Side-chain substitutions in a minibinder against a DUF3127 protein

The target was a DUF3127 domain-containing protein from Flavobacteriales. Its binding site lay mostly on beta strands and adjoining loops, where exposed aromatic side chains mixed with polar and charged ones.

Target sequence: MEVLGRVKVINPVQQVSASFKKRELVVTTEEQYPQHILIEFTQDKTDLLNNYNIGEQVKVSINLRGREWVNPQGETKYFNSIQGWRIEKVQAETPAAGAPQMPPMPPAAAFEPATNFNEEEHDDLPF

Starting binder, a helical design of 71 residues: SARAKYVRIMREIHEEMGREVGAEEELRMFLREFERALEQYEDDEEEIEGDASEFYLIWAYIVEEVRRALQ

Co-folded model of the target and the binder:
């Protein structure tokens, strides 16, 4: 299962105990109603995030996990987690928009290539 | 083995967090559930690690409930 979106948050590694560590990633999906997806990486997978920055477009491979727990009062609680095991940068091939829009425009007349339009926001580097 | 590793890790977390807030009974139940859950894996460290992370989330929830009760 995969999440496609842009990096919103990369938290520092959290050392849970002497032998267990985790790291949180938030990815914002690029859909009509954006979702902010918290993904956790554990142990050596925390290092997968070292080469990523806020604003990069990524594809994150995840496992959905869930467990129920019955407390001493007999109430059942449910816990979900989204666990990341792979992350990769999305390549420019994603814009399969027509070539006329985006061969590197001759810089000259810029504005008439119409702009061509919407796909060009992909050229902006996220901060 | 991955089982022995993660049993030790969960016991370590138990001793650090459970003793701090006095939730030994709840954690003992979790350690039993965790050990039982590991029986379904053939020493697959990724599956075992994923289960350990999930158990930690529930354990952290229990610790916070105990802290709230103690004020």
């Amino acid at each position: 299962m995969e999440v496609l979106g842009r990096v919103k948050v990369i938290n520092p590694v959290q050392q849970v105990s002497a032998s267990f560590k985790k790291r949180e990633l938030v990815v914002t999906t690029e859909e009509q109603y954006p979702q902010h997806i918290l993904i956790e990486f554990t142990q050596d997978k925390t290092d997968l995030l070292n080469n990523y920055n806020i604003g990069e477009q990524v594809k994150v491979s995840i496992n959905l996990r869930g467990r129920e727990w019955v407390n001493p009062q007999g109430e059942t609680k449910y816990f979900n987690s989204i666990q990341g095991w792979r992350i990769e940068k999305v390549q420019a091939e994603t814009p399969a928009a027509g070539a006329p829009q985006m061969p590197p425009m001759p810089p000259a007349a810029a504005f008439e290539p119409a702009t061509n339009f919407n796909e060009e926001e992909h050229d902006d580097l996220p901060f | 083995s991955a089982r022995a590793k993660y049993v030790r890790i969960m016991r370590e977390i138990h001793e650090e967090m459970g003793r701090e807030v006095g939730a030994e009974e709840e954690l003992r139940m979790f350690l039993r559930e965790f050990e039982r859950a590991l029986e379904q894996y053939e020493d697959d460290e990724e599956e075992i690690e994923g289960d350990a992370s999930e158990f930690y989330l529930i354990w952290a929830y229990i610790v916070e409930e105990v802290r709230r009760a103690l004020q």

The binder's first helix lay against target residues V16 to F20, while its third ran across the strands, from target T42 and K45 to W69 and F79. All structures and binding outcomes here were computational estimates, and none was measured. Each mutant was made from, and compared with, the current lead, meaning the best design up to that point.

1. Y56→F removed the hydroxyl from a third-helix tyrosine that rested against target V16 and K22. Computed binding went down, and the starting design remained the current lead. The mutant could not be placed reliably on the target, so its contacts were unknown. The hydroxyl may have mattered, although no hydrogen bond had been seen for it.

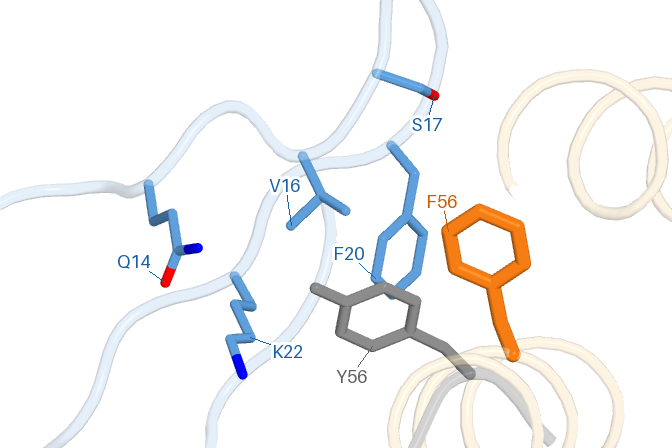
Y56→F near target V16, F20 and K22, with the old side chain in gray, the new one in orange and target residues in blue. Each close-up shows one of several predicted models, with close polar atoms joined by dashes; the text counts only contacts that most of the models share.

2. Y61→L put a branched aliphatic side chain farther along the third helix, where tyrosine lay against target W69 and F79. The substitution was expected to hurt and was dropped. No dependable model of the complex emerged, but leucine may have lacked the reach or flat surface to meet those rings.

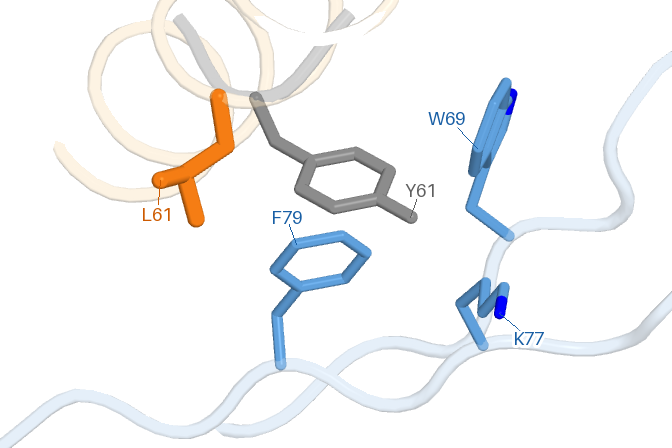
Y61→L beside target W69, K77 and F79, with the mutant laid onto the earlier design's pose.

3. S53→Y enlarged a third-helix serine that only grazed target F20, E40, T42 and Q83. Computed binding rose sharply, and this mutant became the current lead. The tyrosine packed against all those residues and target K22, and hydrogen-bonded to K22 and E40. It probably filled an underused space, its ring covering nonpolar surface while its hydroxyl met the charged groups. That apparently outweighed losses elsewhere: binder Y6 and E54 gave up hydrogen bonds to target Q43 and the G66 backbone, respectively, and binder Y56 lost contact with K22.

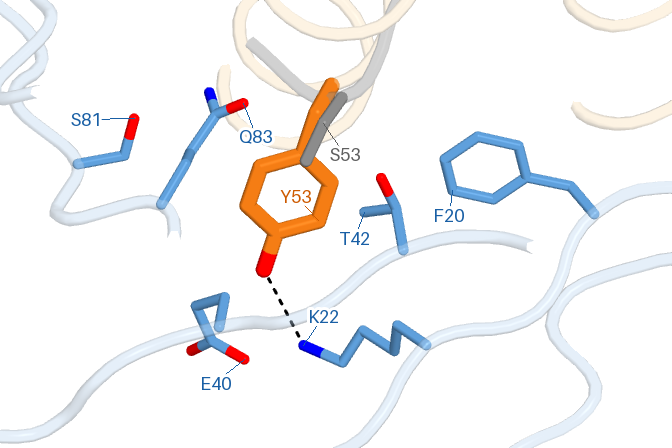
S53→Y among target F20, K22, E40, T42 and Q83.

4. E54→M replaced the neighboring glutamate, which in the current lead touched target R65 and hydrogen-bonded to S81 and Q83. This change was expected to help, and it was carried forward with Y53. Methionine lay along target R65, G66, R67, F79, N80 and S81, although binder D51 lost a salt bridge to R65 and binder Y53 stopped packing against Q83. A flexible, nonpolar chain probably fitted these strands well and cost less to remove from water than a carboxylate.

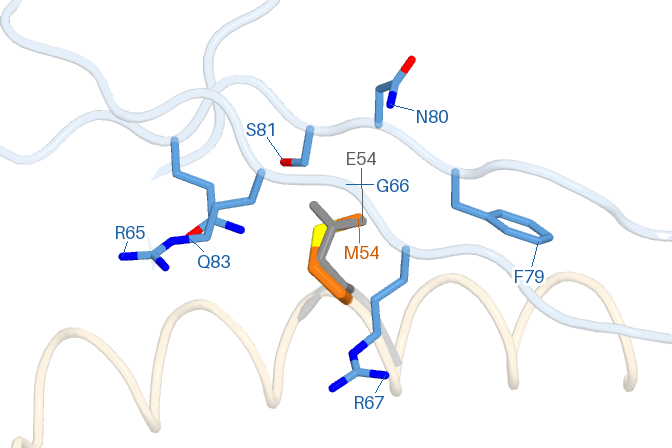
E54→M with target R65 to R67, F79 to S81, and Q83.

5. Y56→Q exchanged the binder ring that still leaned on target V16 for a smaller, polar amide. Computed binding fell, so tyrosine stayed. Glutamine scarcely reached V16, and binder I13 lost its contact with that residue too. Since phenylalanine had also fared worse, the position may have needed the whole tyrosine, with both ring and polar tip.

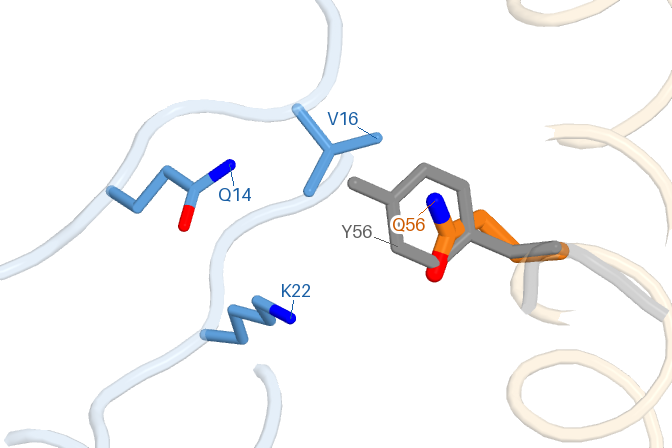
Y56→Q beside target Q14, V16 and K22.

6. Y53→R placed a positive charge where the binder's tyrosine contacted target F20, K22, E40, T42 and S81. The substitution was expected to hurt and was not kept. Arginine formed a salt bridge with E40 and touched T42 and Q83, but gave up the packing on F20 and K22. Binder L57 gained contact with target S81, while binder E49 stopped packing against T42. Pairing charges seemingly could not replace the combined fit of ring and hydroxyl.

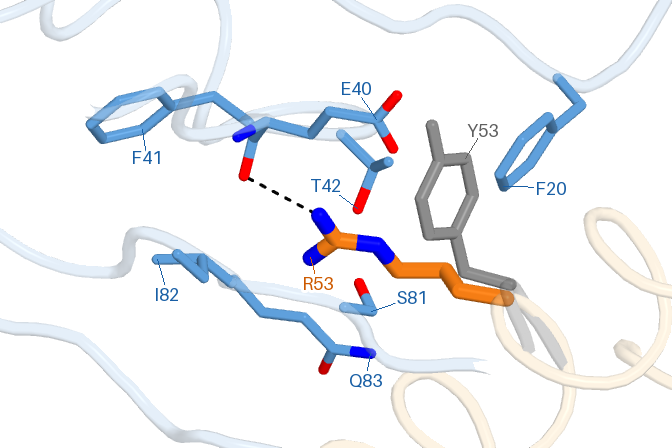
Y53→R among target F20, E40, T42, S81 and Q83.

7. Y61→R tried arginine in place of the binder tyrosine that covered target W69 and F79. Computed binding held about level, and the current lead was retained. Arginine kept only the F79 contact. Its long chain and flat guanidinium group can lie against aromatic rings, which might explain why it was tolerated where leucine was not.

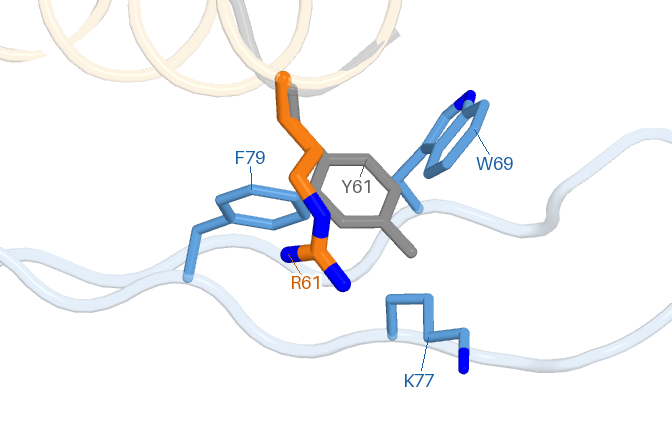
Y61→R next to target W69, K77 and F79.

8. M54→Y introduced a ring where the binder's methionine nestled along target R65 to R67 and F79 to S81. Computed binding dropped steeply, and methionine was kept. The mutant's placement was too uncertain for contacts to be read. Plausibly, a space that accepted the flexible chains of glutamate and methionine could not accommodate a broad, rigid ring.

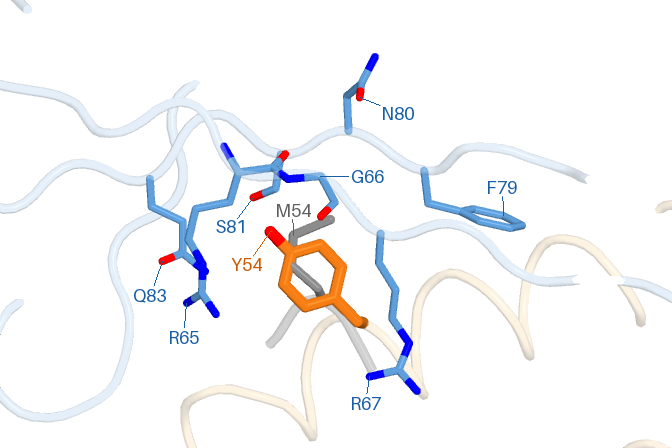
M54→Y with target R65, G66, R67, F79 and S81.

9. G50→A added a methyl group to a third-helix glycine whose backbone hydrogen-bonded to target Q83. It was expected neither to help nor to hurt, so glycine remained. Alanine preserved that bond and touched target R65, while binder I9 gained contact with target S19. Because the hydrogen bond came from the backbone, either small residue could presumably supply it.

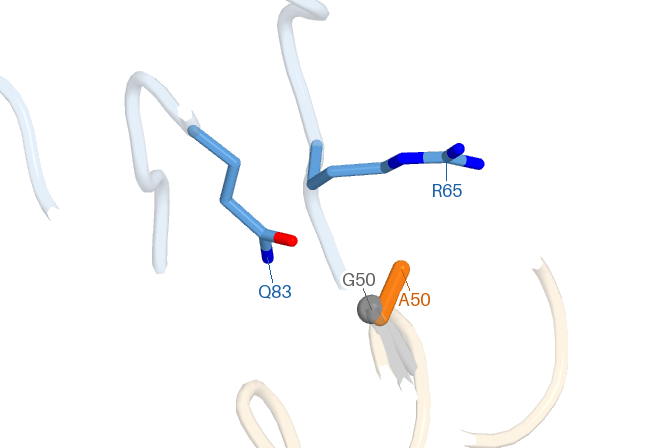
G50→A near target R65 and Q83.

10. Y41→G stripped the side chain from a binder loop residue that only brushed target R67. Computed binding was essentially unchanged, and the substitution was set aside. Glycine made no persistent contact with the target, and the tyrosine, despite its size, had probably contributed little.

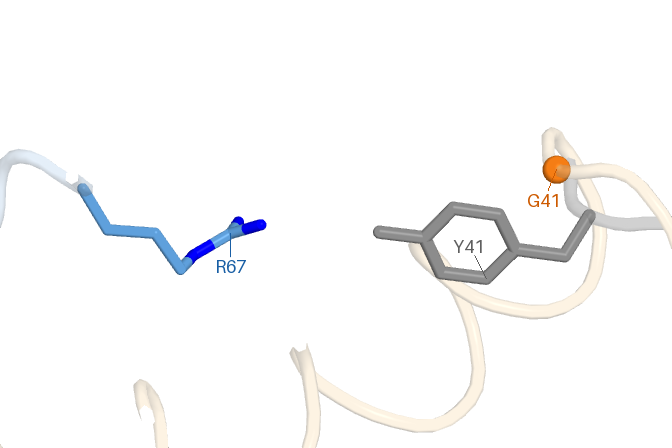
Y41→G shown with target R67.

11. E46→K reversed a charge early in the third helix, where glutamate made only glancing contact with target K45 and R65. Computed binding stayed much the same, and the current lead stood. Lysine just skimmed R65, and binder E49 lost its packing against target T42. The side chain may have been exposed enough to keep its charge away from the target's basic groups.

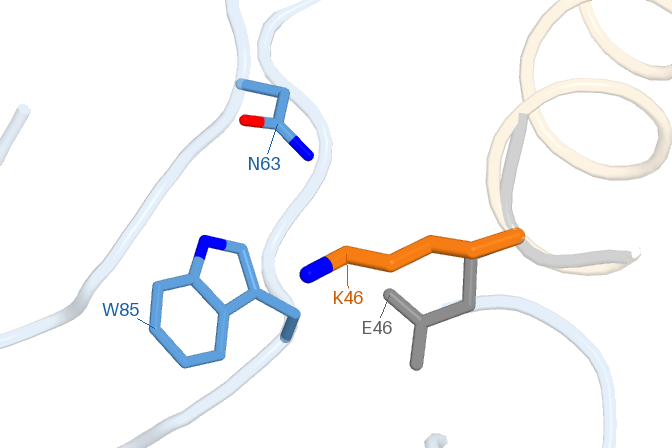
E46→K with target N63 and W85, the old binder laid onto the new pose.

12. L27→A shortened a second-helix leucine that had no lasting contact with the target. Computed binding went up, and A27 joined Y53 and M54 in the current lead. Alanine did not engage the target either, and binder F30 lost its contact with target W69. The contacts did not explain the gain, though a shift in how the binder's helices packed together was one possibility.

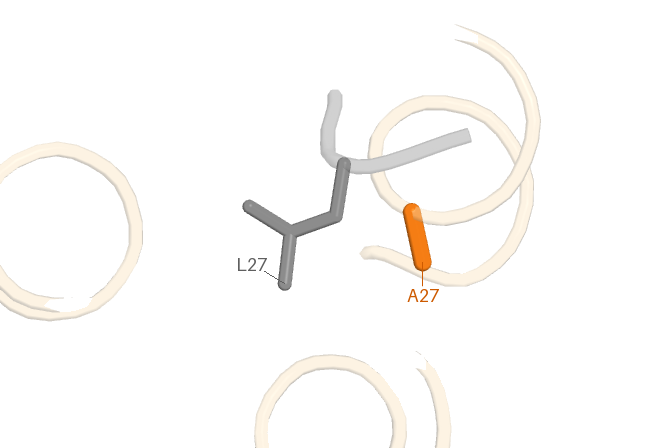
L27→A, with no target residue close enough to be drawn.

13. I13→Y put a larger, aromatic residue on the first helix, where isoleucine sat against target V16 and F20. The mutant was set aside because computed binding went down. Tyrosine touched target S17 instead. Binder Y6 lost F20 and binder E12 lost its hold on S17, although binder Y56 gained contact with F20. The ring was probably too bulky for this nonpolar patch and displaced its neighbors.

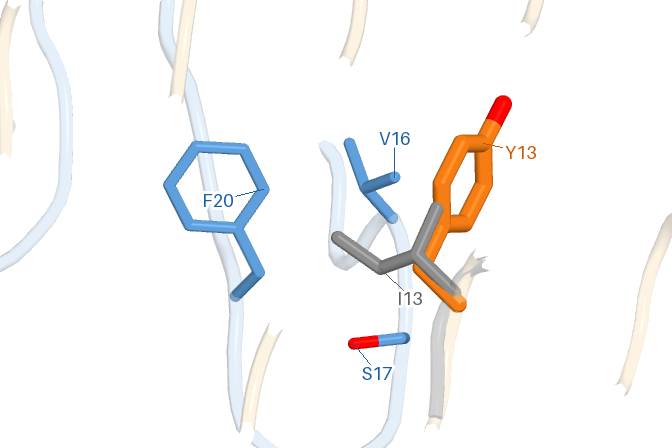
I13→Y beside target V16, S17 and F20.

14. E12→D shortened a first-helix glutamate that hydrogen-bonded to target S17 and S19 and packed against S17 and A18. No clear change in binding was predicted, and glutamate stayed. Aspartate retained only a faint contact with S19. The lost hydrogen bonds may have been worth little, as is common at exposed edges where water can replace them.

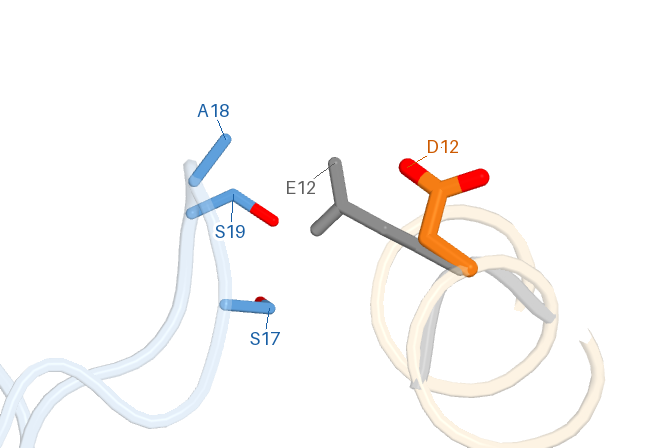
E12→D alongside target S17, A18 and S19.

15. G50→A was tried again, now with A27 present, at the binder glycine whose backbone bonded to target Q83. Once more computed binding was about even, and alanine was not adopted. It kept the bond and touched target R65 as before, suggesting that the methyl group fitted but added little.

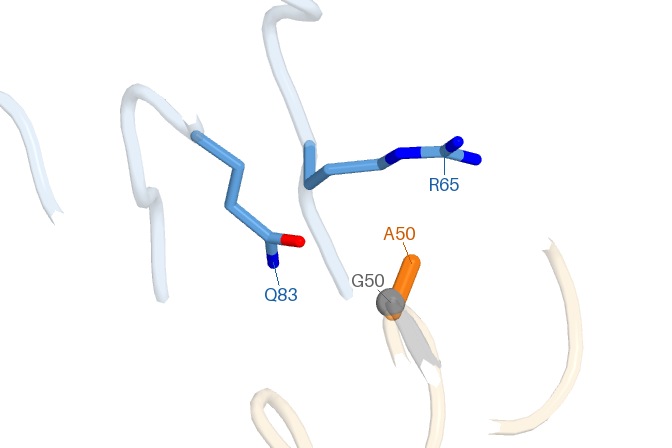
G50→A shown with target R65 and Q83.

16. V66→I slightly enlarged a residue late in the third helix that made no regular contact with the target. The substitution was expected to make little difference, and valine was retained. Isoleucine also stayed clear of the target, so this conservative change probably left the interface undisturbed.

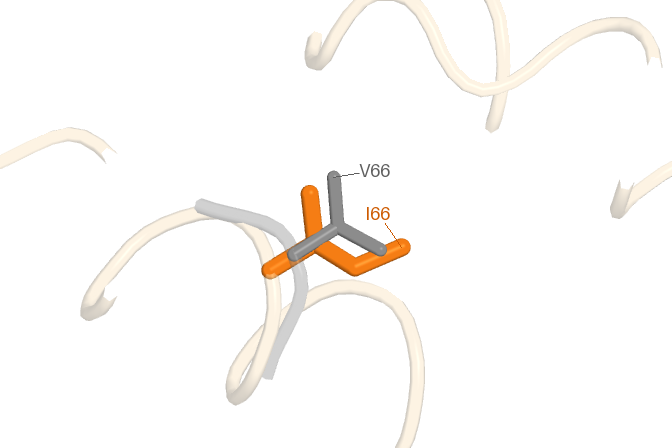
V66→I, with no target residue near enough to appear.

17. E46→D shortened the binder glutamate that, in the current lead, formed a salt bridge with target K45. Computed binding held steady, and the current lead stayed as it was. Aspartate made the same salt bridge. Together with the earlier tolerance of lysine, this suggested that neither length nor charge mattered much here.

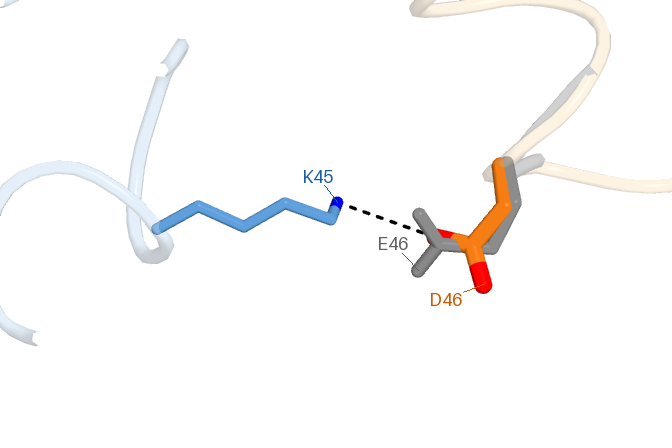
E46→D next to target K45.

The best design overall was mutant 12, which carried L27→A/S53→Y/E54→M. Its computed binding was far above that of the starting design, and its interface was predicted with confidence.

Final binder sequence: SARAKYVRIMREIHEEMGREVGAEEEARMFLREFERALEQYEDDEEEIEGDAYMFYLIWAYIVEEVRRALQ

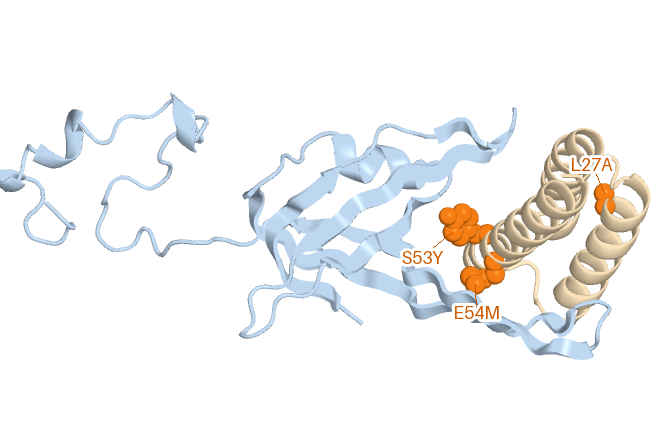
The whole final complex, with the target in pale blue, the binder in pale orange and the side chains from L27→A/S53→Y/E54→M as orange spheres.

Against this target, the predictions favored a third helix whose side chains closely matched the strand surface. Binder position 53 did best with tyrosine, which packed on target F20 and hydrogen-bonded to K22 and E40. Position 54 did best with flexible, nonpolar methionine along target R65 to R67 and F79 to S81. Tyrosine was preferred at binder position 56, beside target V16, while position 61 accepted tyrosine or arginine against target F79. On the first helix, isoleucine at 13 suited target V16 and F20. Away from the interface, alanine at 27 was favored for reasons that remained unclear.

Other modelled contacts were never tested by substitution. Binder Y6 and I9 lay on target F20, binder F55, I58 and I62 covered the area around target R67 and W69, and binder E47, E49 and D51 paired with target R65, K45 and R67, respectively. The changes tried at binder positions 12, 41, 46, 50 and 66 made little predicted difference. What the predictions argued against was putting a bulky tyrosine at 13 or especially 54, or trading tyrosine for arginine at 53, phenylalanine or glutamine at 56, or leucine at 61.